# Side-chain requirements of a minibinder against a Flavobacteriales glyoxalase-domain protein

A surface rich in serines and charged residues is already well satisfied by water, so a binder must replace the hydrogen bonds it displaces while accommodating positive and negative charges side by side. The target, a glyoxalase/fosfomycin resistance/dioxygenase domain-containing protein from Flavobacteriales, presents such a site on a helix and its neighbouring strands and loops.

Target sequence: MKTQFHLALPCISISKTHAFYKDILGAQIGRSAVKWVDVNLFDHQITFTECGPFKFESQSYNFNGDILPSFHFGVILQKVEWDKMLDRLNSKNTPIVAQIKFLESKIGEHHSFFIKDPNNYTVEFKCFNTSSEVFKS

Starting minibinder, 78 residues: SMGDAEAAELLELARESKDAAVDRAEEMTKAQVDALAKYAGSDDLREAVEVLQNSKDPDTREFQRNVIKELLKEILNQ

The two are predicted to dock like this:
């Protein structure tokens, strides 16, 4: 068994969060209760817990002309799975907040698209032109 | 008000059968669901009912039905 990433985040609504990750993203749901849910996002565990109302915000920063939120999370996918997720989201009319090419024509060139979940968290789906270059420069 | 009366009727139904109350909530209009949530003092209830009304996924529907039943238990007594 490979090491897996775990992330725990608050959510404003278990009902909306469960539906977004299950119905919109197609993620499998692990254990759950009325106030928390384990989401299996491409074999990584994200636990959402409803702990009361909040309004999430994070500062944005400029990266080569693109404005990105300082907090975001996501997964690096193979091209086939990246294309499938983008097609799925478009077929469901889920807004793509941004779609960006990074390091164009350089080692480590990769593409990302970003979406918002019900908590105003930004979720990124990234793919590299060459998968061995995830950590190269 | 008429919205309050409908909400009270659903809560009485939930005392006898929470499954029947969830079935009835699923058939409510948006205005009726909003009135129910206001009467019960539960935004969580409104959100769970709205997700149930709009989801075709069997696992999501089962999850939301269970959430609604637990919320009804809390509201009624709990």
């Amino acid at each position: 068994m490979k090491t897996q990433f775990h992330l725990a985040l608050p959510c404003i609504s278990i009902s909306k969060t469960h539906a977004f990750y299950k119905d919109i993203l197609g993620a499998q749901i692990g254990r759950s209760a009325v106030k928390w849910v384990d989401v299996n996002l491409f074999d990584h565990q994200i636990t959402f817990t409803e702990c009361g109302p909040f309004k999430f915000e994070s500062q944005s920063y400029n990266f080569n002309g693109d404005i990105l939120p300082s907090f975001h999370f996501g997964v690096i996918l193979q091209k086939v799975e990246w294309d499938k997720m983008l097609d799925r989201l478009n077929s469901k009319n889920t807004p793509i907040v941004a779609q960006i090419k990074f390091l164009e024509s350089k080692i480590g060139e990769h593409h990302s698209f970003f979406i918002k979940d019900p908590n105003n968290y930004t979720v990124e789906f990234k793919c590299f032109n060459t998968s061995s270059e995830v950590f190269k420069s | 008000s008429m919205g309050d009366a409908e909400a009270a009727e659903l809560l009485e139904l939930a005392r006898e059968s929470k499954d029947a109350a969830v079935d009835r909530a699923e058939e409510m209009t948006k205005a009726q669901v909003d009135a129910l949530a206001k009467y019960a003092g539960s935004d969580d209830l409104r959100e769970a009912v709205e997700v149930l009304q709009n989801s075709k996924d069997p696992d999501t529907r089962e999850f939301q039905r269970n959430v609604i039943k637990e919320l009804l238990k809390e509201i009624l007594n709990q």

All structures and effects on binding described here are computed predictions, not measurements. Each variant in this ranked series is compared with its parent, the best design up to that point. The binder meets the target through helices 4 and 5 and the loop between them, and every substitution is in the binder.

## The loop and its flanking helices

The first variant changes serine 55 to tyrosine and phenylalanine 63 to histidine. Ser55, in the loop, hydrogen-bonds to target Asp23, while Phe63, in helix 5, rests on a patch formed by target Ile14, His18, Ser32 and Ala33. The pair is expected to lower affinity sharply, and no reliable binding arrangement emerges. A more polar ring on the patch or crowding at the loop could be responsible.

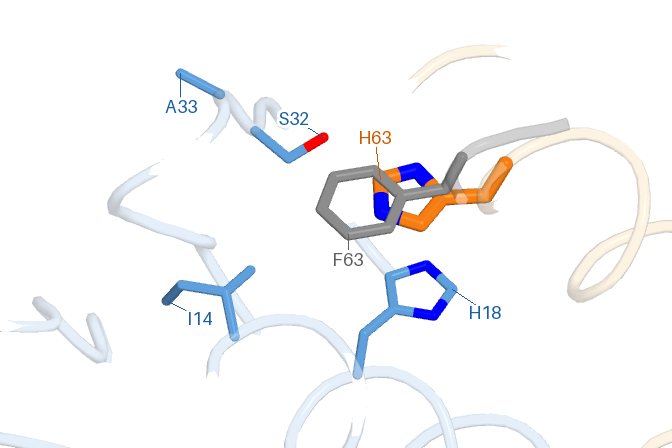
Phenylalanine 63 to histidine beside target Ile14, His18, Ser32 and Ala33, with the old side chain gray, the new one orange and target residues blue. Dashes in these pictures mark polar contacts in a single prediction; the discussion ignores those that don't recur across predictions.

Next, aspartate 44 and glutamine 64 both change to tryptophan. Asp44, in helix 4, forms a salt bridge with target Lys35 and lies near target Glu50; Gln64, in helix 5, hydrogen-bonds to the backbone and side chain of target Ser15. The predicted interaction loses much of its strength against the parent. The binder's placement becomes uncertain, perhaps because bulky indoles fit poorly at these polar positions.

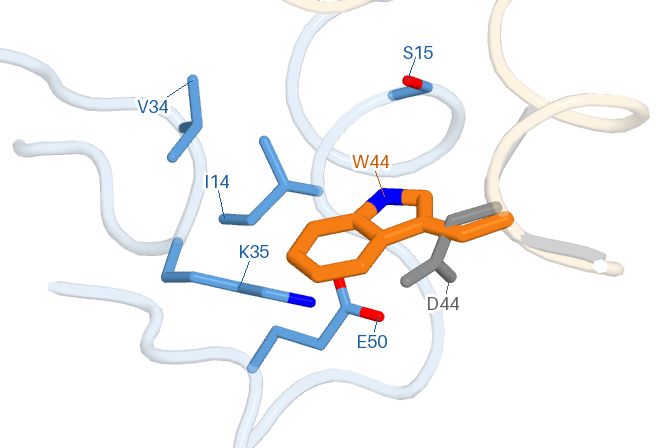
Aspartate 44 to tryptophan, overlaid on the parent's pose, near target Val34, Lys35 and Glu50.

Aspartate 57 to glutamine accompanies phenylalanine 63 to threonine. Asp57, in the loop, pairs with target Lys22 close to target Asp23, and Phe63 covers the patch around target Ile14. This variant loses a great deal of predicted affinity. With no dependable complex to inspect, the missing charge and the missing ring both remain plausible causes.

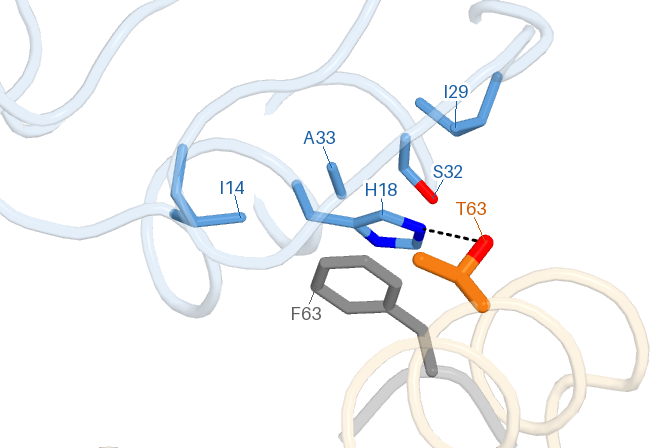
Phenylalanine 63 to threonine among target Ile14, His18, Ser32 and Ala33.

In helix 4, aspartate 44 and alanine 48 both change to histidine. Asp44 pairs with target Lys35, whereas Ala48 only grazes target Ser15. The result is predicted to be a poorer binder than the parent. Its position on the target is unresolved; the loss of an acid or the added bulk may contribute.

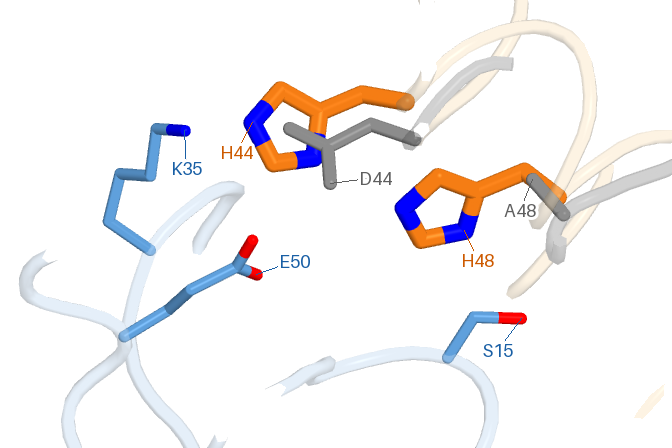
Aspartate 44 and alanine 48 to histidine, with target Ser15, Lys35 and Glu50.

## Along the target helix

Aspartate 59 to glutamate alters a helix 5 residue that lies against target Lys22 and forms a salt bridge with it. The computed verdict is strongly beneficial, and this variant becomes the parent. Glu59 makes the same kinds of contact, so these alone do not explain the gain. Its extra methylene may let the carboxylate reach the lysine with less strain.

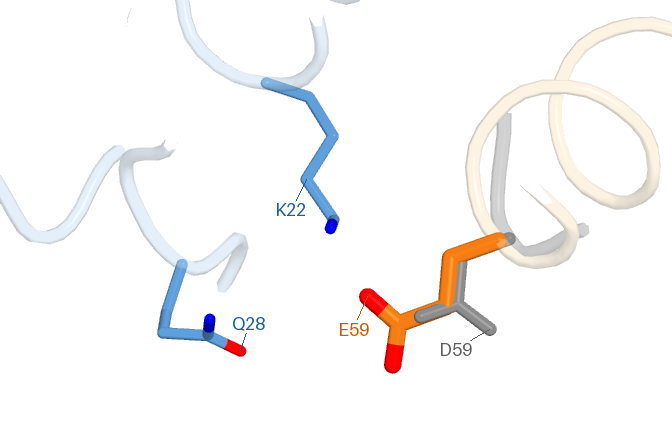
Aspartate 59 to glutamate beside target Lys22 and Gln28.

Aspartate 57 to serine and glutamine 64 to histidine replace partners of target Lys22 and Ser15, respectively. Together they are expected to lower affinity greatly. Ser57 loses the salt bridge and only brushes target Asp23, while His64 retains the hydrogen bonds and also meets target His18. Binder Thr60 shifts its packing from target Ala19 to His18, and binder Val51 leaves target Lys16. The lost ion pair is a likely contributor, although neither substitution is isolated.

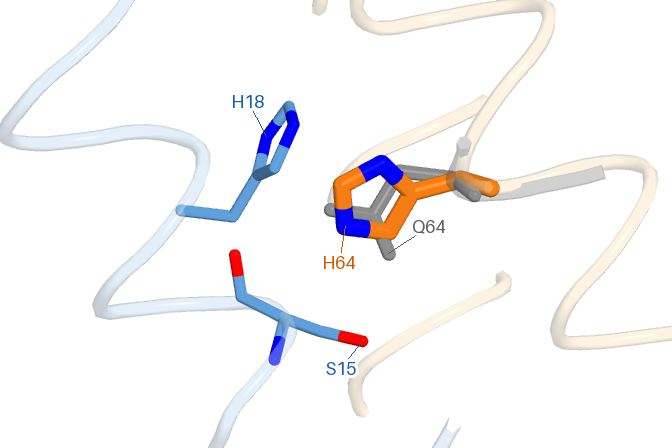
Glutamine 64 to histidine beside target Ser15 and His18.

Glutamate 47 to asparagine is combined with alanine 48 to threonine. Glu47, in helix 4, hydrogen-bonds to target Ser13 and leans on target Lys16; Ala48 hardly reaches target Ser15. The modelled interaction loses strength against the parent. Asn47 keeps only the packing, Thr48 gains a hydrogen bond to target Ser15, and binder Asp57 no longer packs against target Lys22. The new bond apparently fails to offset the other changes, which include removing an acid beside a lysine.

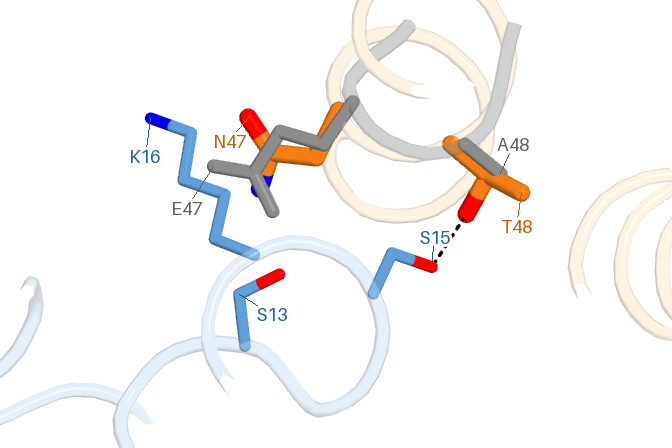
Glutamate 47 to asparagine and alanine 48 to threonine, with target Ser13, Ser15 and Lys16.

## Helix 5 and the adjoining loop

Serine 55 to methionine and phenylalanine 63 to glutamate replace the loop's hydrogen-bonding hydroxyl at target Asp23 and the ring on the target's Ile14 patch. The variant suffers a large loss of predicted affinity and has no well-defined docking. Methionine cannot donate the serine's hydrogen bond, and a carboxylate is probably costly to bury on the patch.

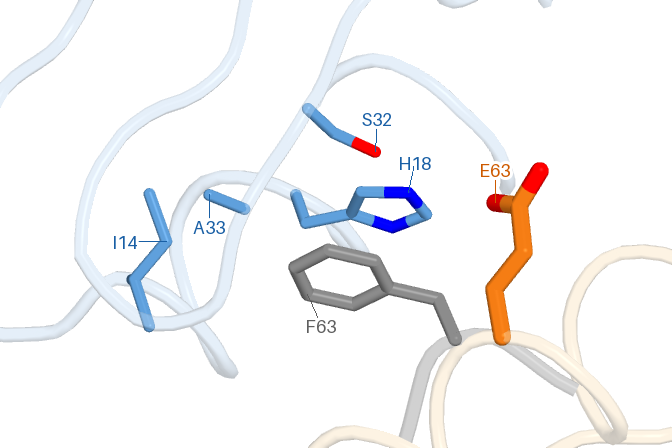
Phenylalanine 63 to glutamate, overlaid on the parent's pose, with target Ile14, His18, Ser32 and Ala33.

Glutamate 59, salt-bridged to target Lys22, changes alone to isoleucine. The prediction is a far poorer binder than the parent. No trustworthy geometry results, but a branched hydrocarbon cannot form the ion pair and may also fit poorly against the lysine.

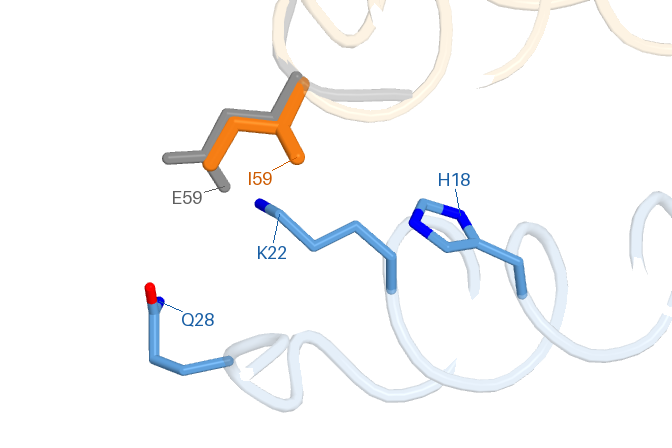
Glutamate 59 to isoleucine, overlaid on the parent's pose, near target His18, Lys22 and Gln28.

Phenylalanine 63 to leucine comes with asparagine 66 to histidine. In this parent Phe63 touches target Ile14, His18 and Ser32, while Asn66 has no consistent partner. The computed effect is strongly detrimental, and the binding mode is uncertain. Hydrophobicity may be insufficient at position 63 without a flat ring, though His66 could share the responsibility.

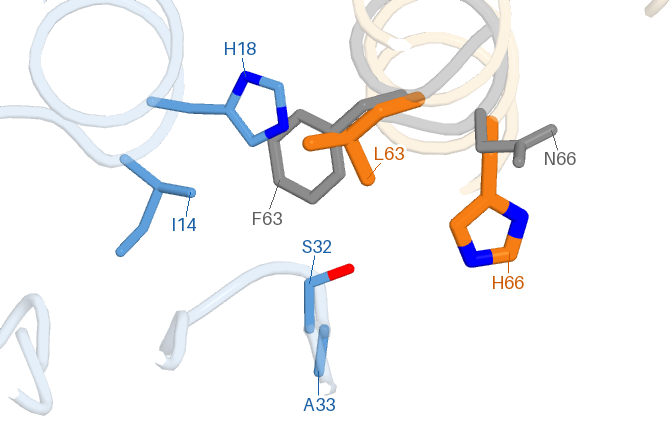
Phenylalanine 63 to leucine and asparagine 66 to histidine, with target Ile14, His18, Ser32 and Ala33.

## The charged rim

Aspartate 44 and asparagine 66 both change to glutamate. Asp44 pairs with target Lys35 near target Glu50, and Asn66 makes no lasting contact. The substitutions are expected to raise affinity, and both are carried forward. Glu44 loses the salt bridge yet stays near the like-charged target Glu50, while Glu66 merely skims target Val34. These contacts do not explain the improvement.

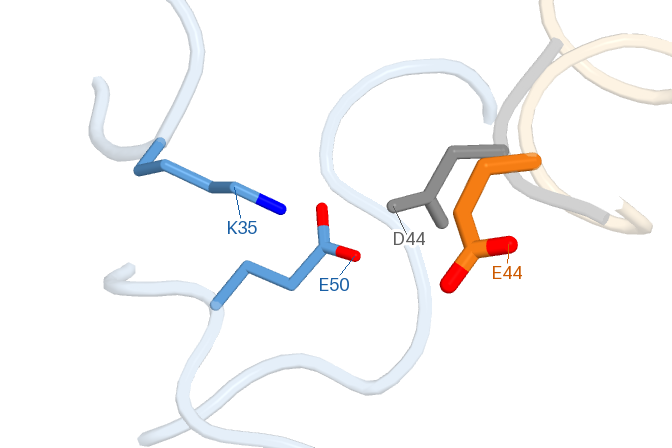
Aspartate 44 to glutamate near target Lys35 and Glu50.

Glutamate 47 to tyrosine replaces a residue that hydrogen-bonds to target Ser13 and now also forms a salt bridge with target Lys16. The predicted interaction keeps about the strength of the parent, which is retained. Tyr47 lies against both residues without those polar bonds. Binder Glu44 gains hydrogen bonds to target Ser13 and the backbone of target Ile14, while binder Val51 loses contact with target Ser15. The gains and losses plausibly cancel.

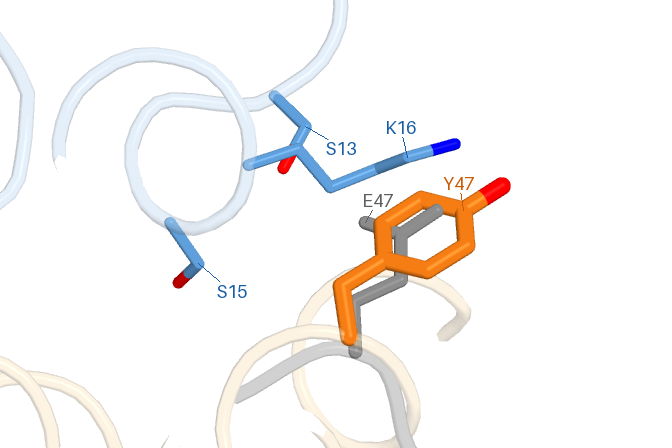
Glutamate 47 to tyrosine beside target Ser13, Ser15 and Lys16.

Glutamate 59 to lysine reverses the charge of a residue paired with target Lys22. This variant loses predicted affinity. Lys59 still lies against the target lysine but forms no salt bridge, which supports the inference that negative charge matters here.

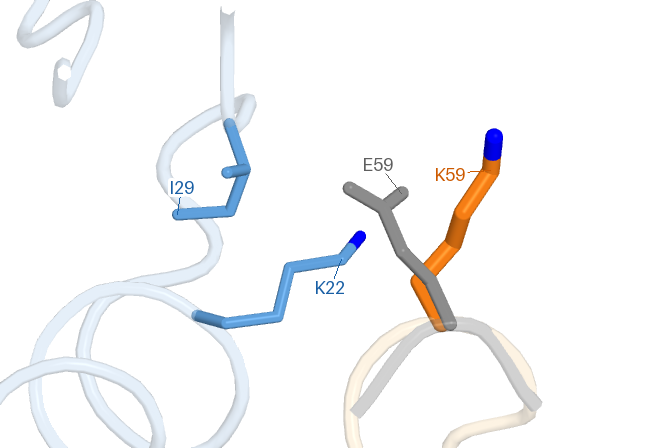
Glutamate 59 to lysine near target Lys22 and Ile29.

Glutamate 47 to aspartate is paired with glutamate 70 to alanine. Glu47 engages target Ser13 and Lys16, and Glu70, in helix 5, rests on target Val34. The variant is predicted to be a better binder than the parent and replaces it. Asp47 preserves the hydrogen bond, packing and salt bridge, and Ala70 still touches the valine, so the contacts offer no clear explanation. A shorter acid may cost less to immobilise, or alanine may better suit an apolar neighbour.

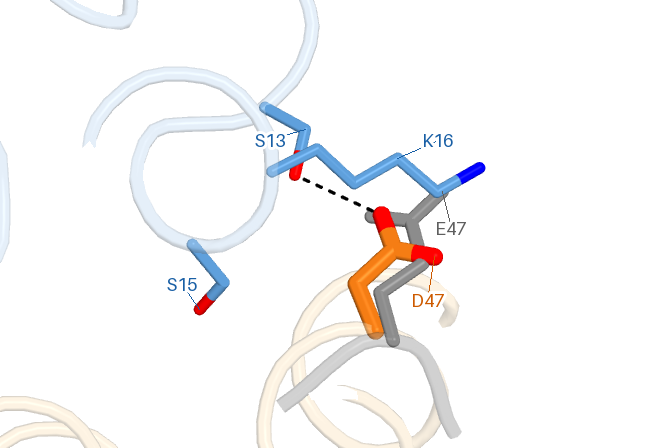
Glutamate 47 to aspartate beside target Ser13, Ser15 and Lys16.

## The middle of the interface

Aspartate 57 and threonine 60 both change to glutamine. Asp57 pairs with target Lys22, while Thr60, in helix 5, sits against target Ala19 and hydrogen-bonds to target Asp23. The combination is expected to lower affinity severely. The binder cannot be placed reliably, possibly because the ion pair is gone or the longer residue at position 60 does not fit.

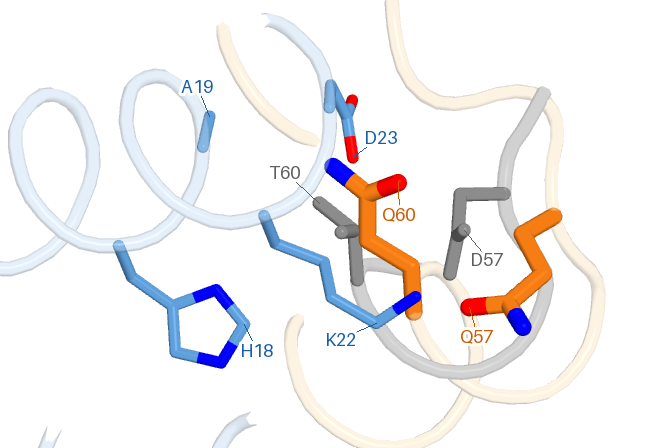
Aspartate 57 and threonine 60 to glutamine, overlaid on the parent's pose, with target Ala19, Lys22 and Asp23.

Valine 51 to alanine accompanies phenylalanine 63 to tyrosine. Val51, in helix 4, contacts target Ser15, Lys16 and Ala19, and Phe63 occupies the target's Ile14 patch. The modelled interaction is much weaker than the parent's. The binder docks differently, with Ala51 lacking a stable contact and Tyr63 meeting target Ala19, Phe20 and Ile24. Reduced packing or the added hydroxyl may disfavor the original arrangement.

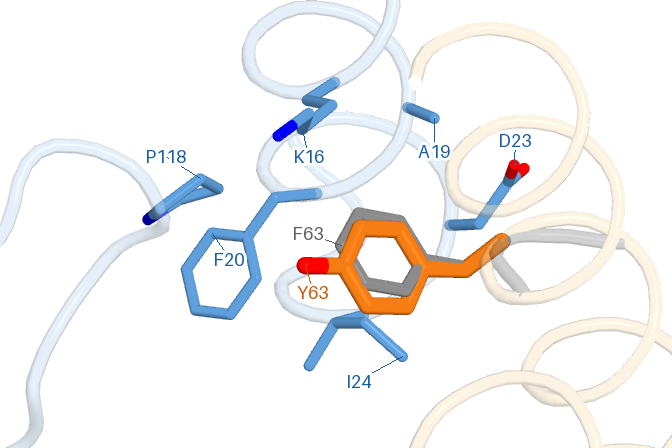
Phenylalanine 63 to tyrosine, with the parent overlaid on the new pose, near target Ala19, Phe20 and Ile24.

Threonine 60 to tyrosine and glutamine 64 to leucine replace hydrogen-bond partners of target Asp23 and Ser15, respectively. Predicted affinity falls steeply, and no convincing complex emerges. Tyrosine may crowd the target helix, and leucine's side chain cannot hydrogen-bond.

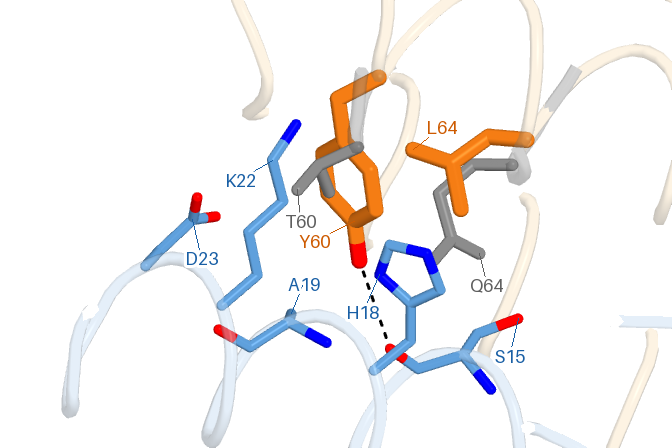
Threonine 60 to tyrosine and glutamine 64 to leucine, with target Ser15, Ala19 and Asp23.

Glutamine 64, which bonds to the backbone and hydroxyl of target Ser15, changes alone to lysine. The expected result is a far poorer binder than the parent, with an unsettled orientation. Glutamine both donates and accepts hydrogen bonds, whereas lysine only donates and carries a charge, which probably suits this site poorly.

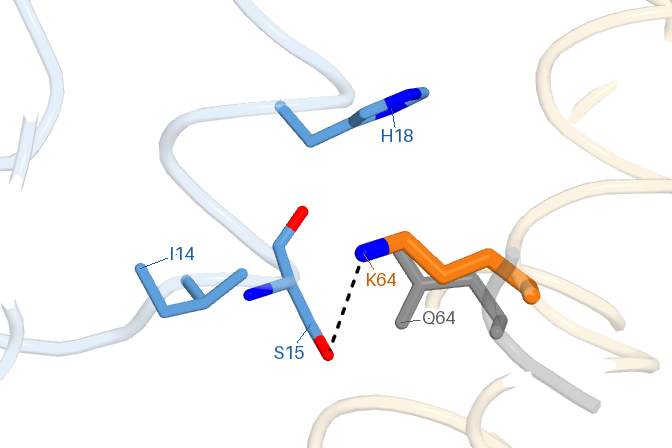
Glutamine 64 to lysine near target Ile14, Ser15 and His18.

Phenylalanine 63 to tyrosine is combined with valine 67 to glutamate. Phe63 covers the target's Ile14 patch, and Val67, a helical turn away, touches target Val34. The computed verdict is strongly detrimental, with no secure placement. Both substitutions add polarity to packing contacts, so either may carry a desolvation cost.

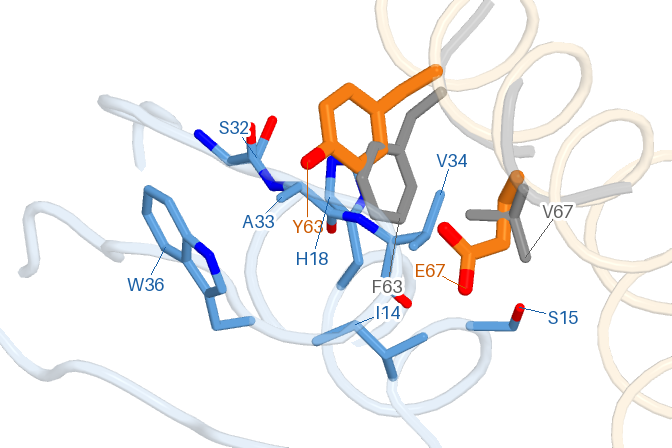
Phenylalanine 63 to tyrosine and valine 67 to glutamate, overlaid on the parent's pose, with target Ile14, His18, Ala33 and Val34.

## The whole interface

The best design carries aspartate 44 to glutamate, glutamate 47 to aspartate, aspartate 59 to glutamate, asparagine 66 to glutamate and glutamate 70 to alanine. It is predicted to bind far better than the starting design, and its interface is modelled with confidence.

Final sequence: SMGDAEAAELLELARESKDAAVDRAEEMTKAQVDALAKYAGSDELRDAVEVLQNSKDPETREFQREVIKALLKEILNQ

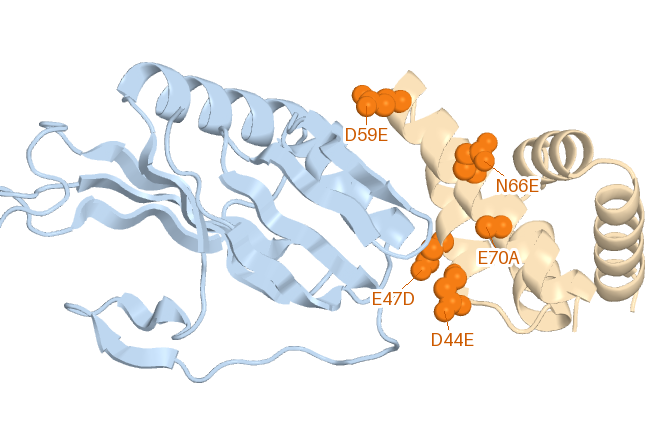
The final complex, with the target pale blue, the binder pale orange and side chains that differ from the start as orange spheres.

## What the target asks of a binder

The predictions favor acids facing target Lys22. The clearest case is binder position 59, where single substitutions rank glutamate above aspartate, isoleucine and lysine. Binder Asp57 appears to assist, although it is only changed alongside other residues. At target Ser15, the favored partner is binder Gln64, a neutral donor and acceptor.

For packing, the predictions favor binder Phe63 on target Ile14, His18, Ser32 and Ala33. Every variant replacing it fares much worse, though each carries a second substitution. With the same caveat, they favor small hydroxyl residues at binder positions 55 and 60, beside target Asp23, and valines at binder positions 51 and 67.

The binder's rim allows more latitude. Glu44 with Glu66, and Asp47 with Ala70, are favored as pairs, tyrosine is tolerated at position 47, and the salt bridge to target Lys35 appears dispensable. The predictions argue against removing the acids near target Lys22, enlarging the residues facing target Asp23, placing lysine at binder position 64, or adding polarity at binder positions 63 and 67.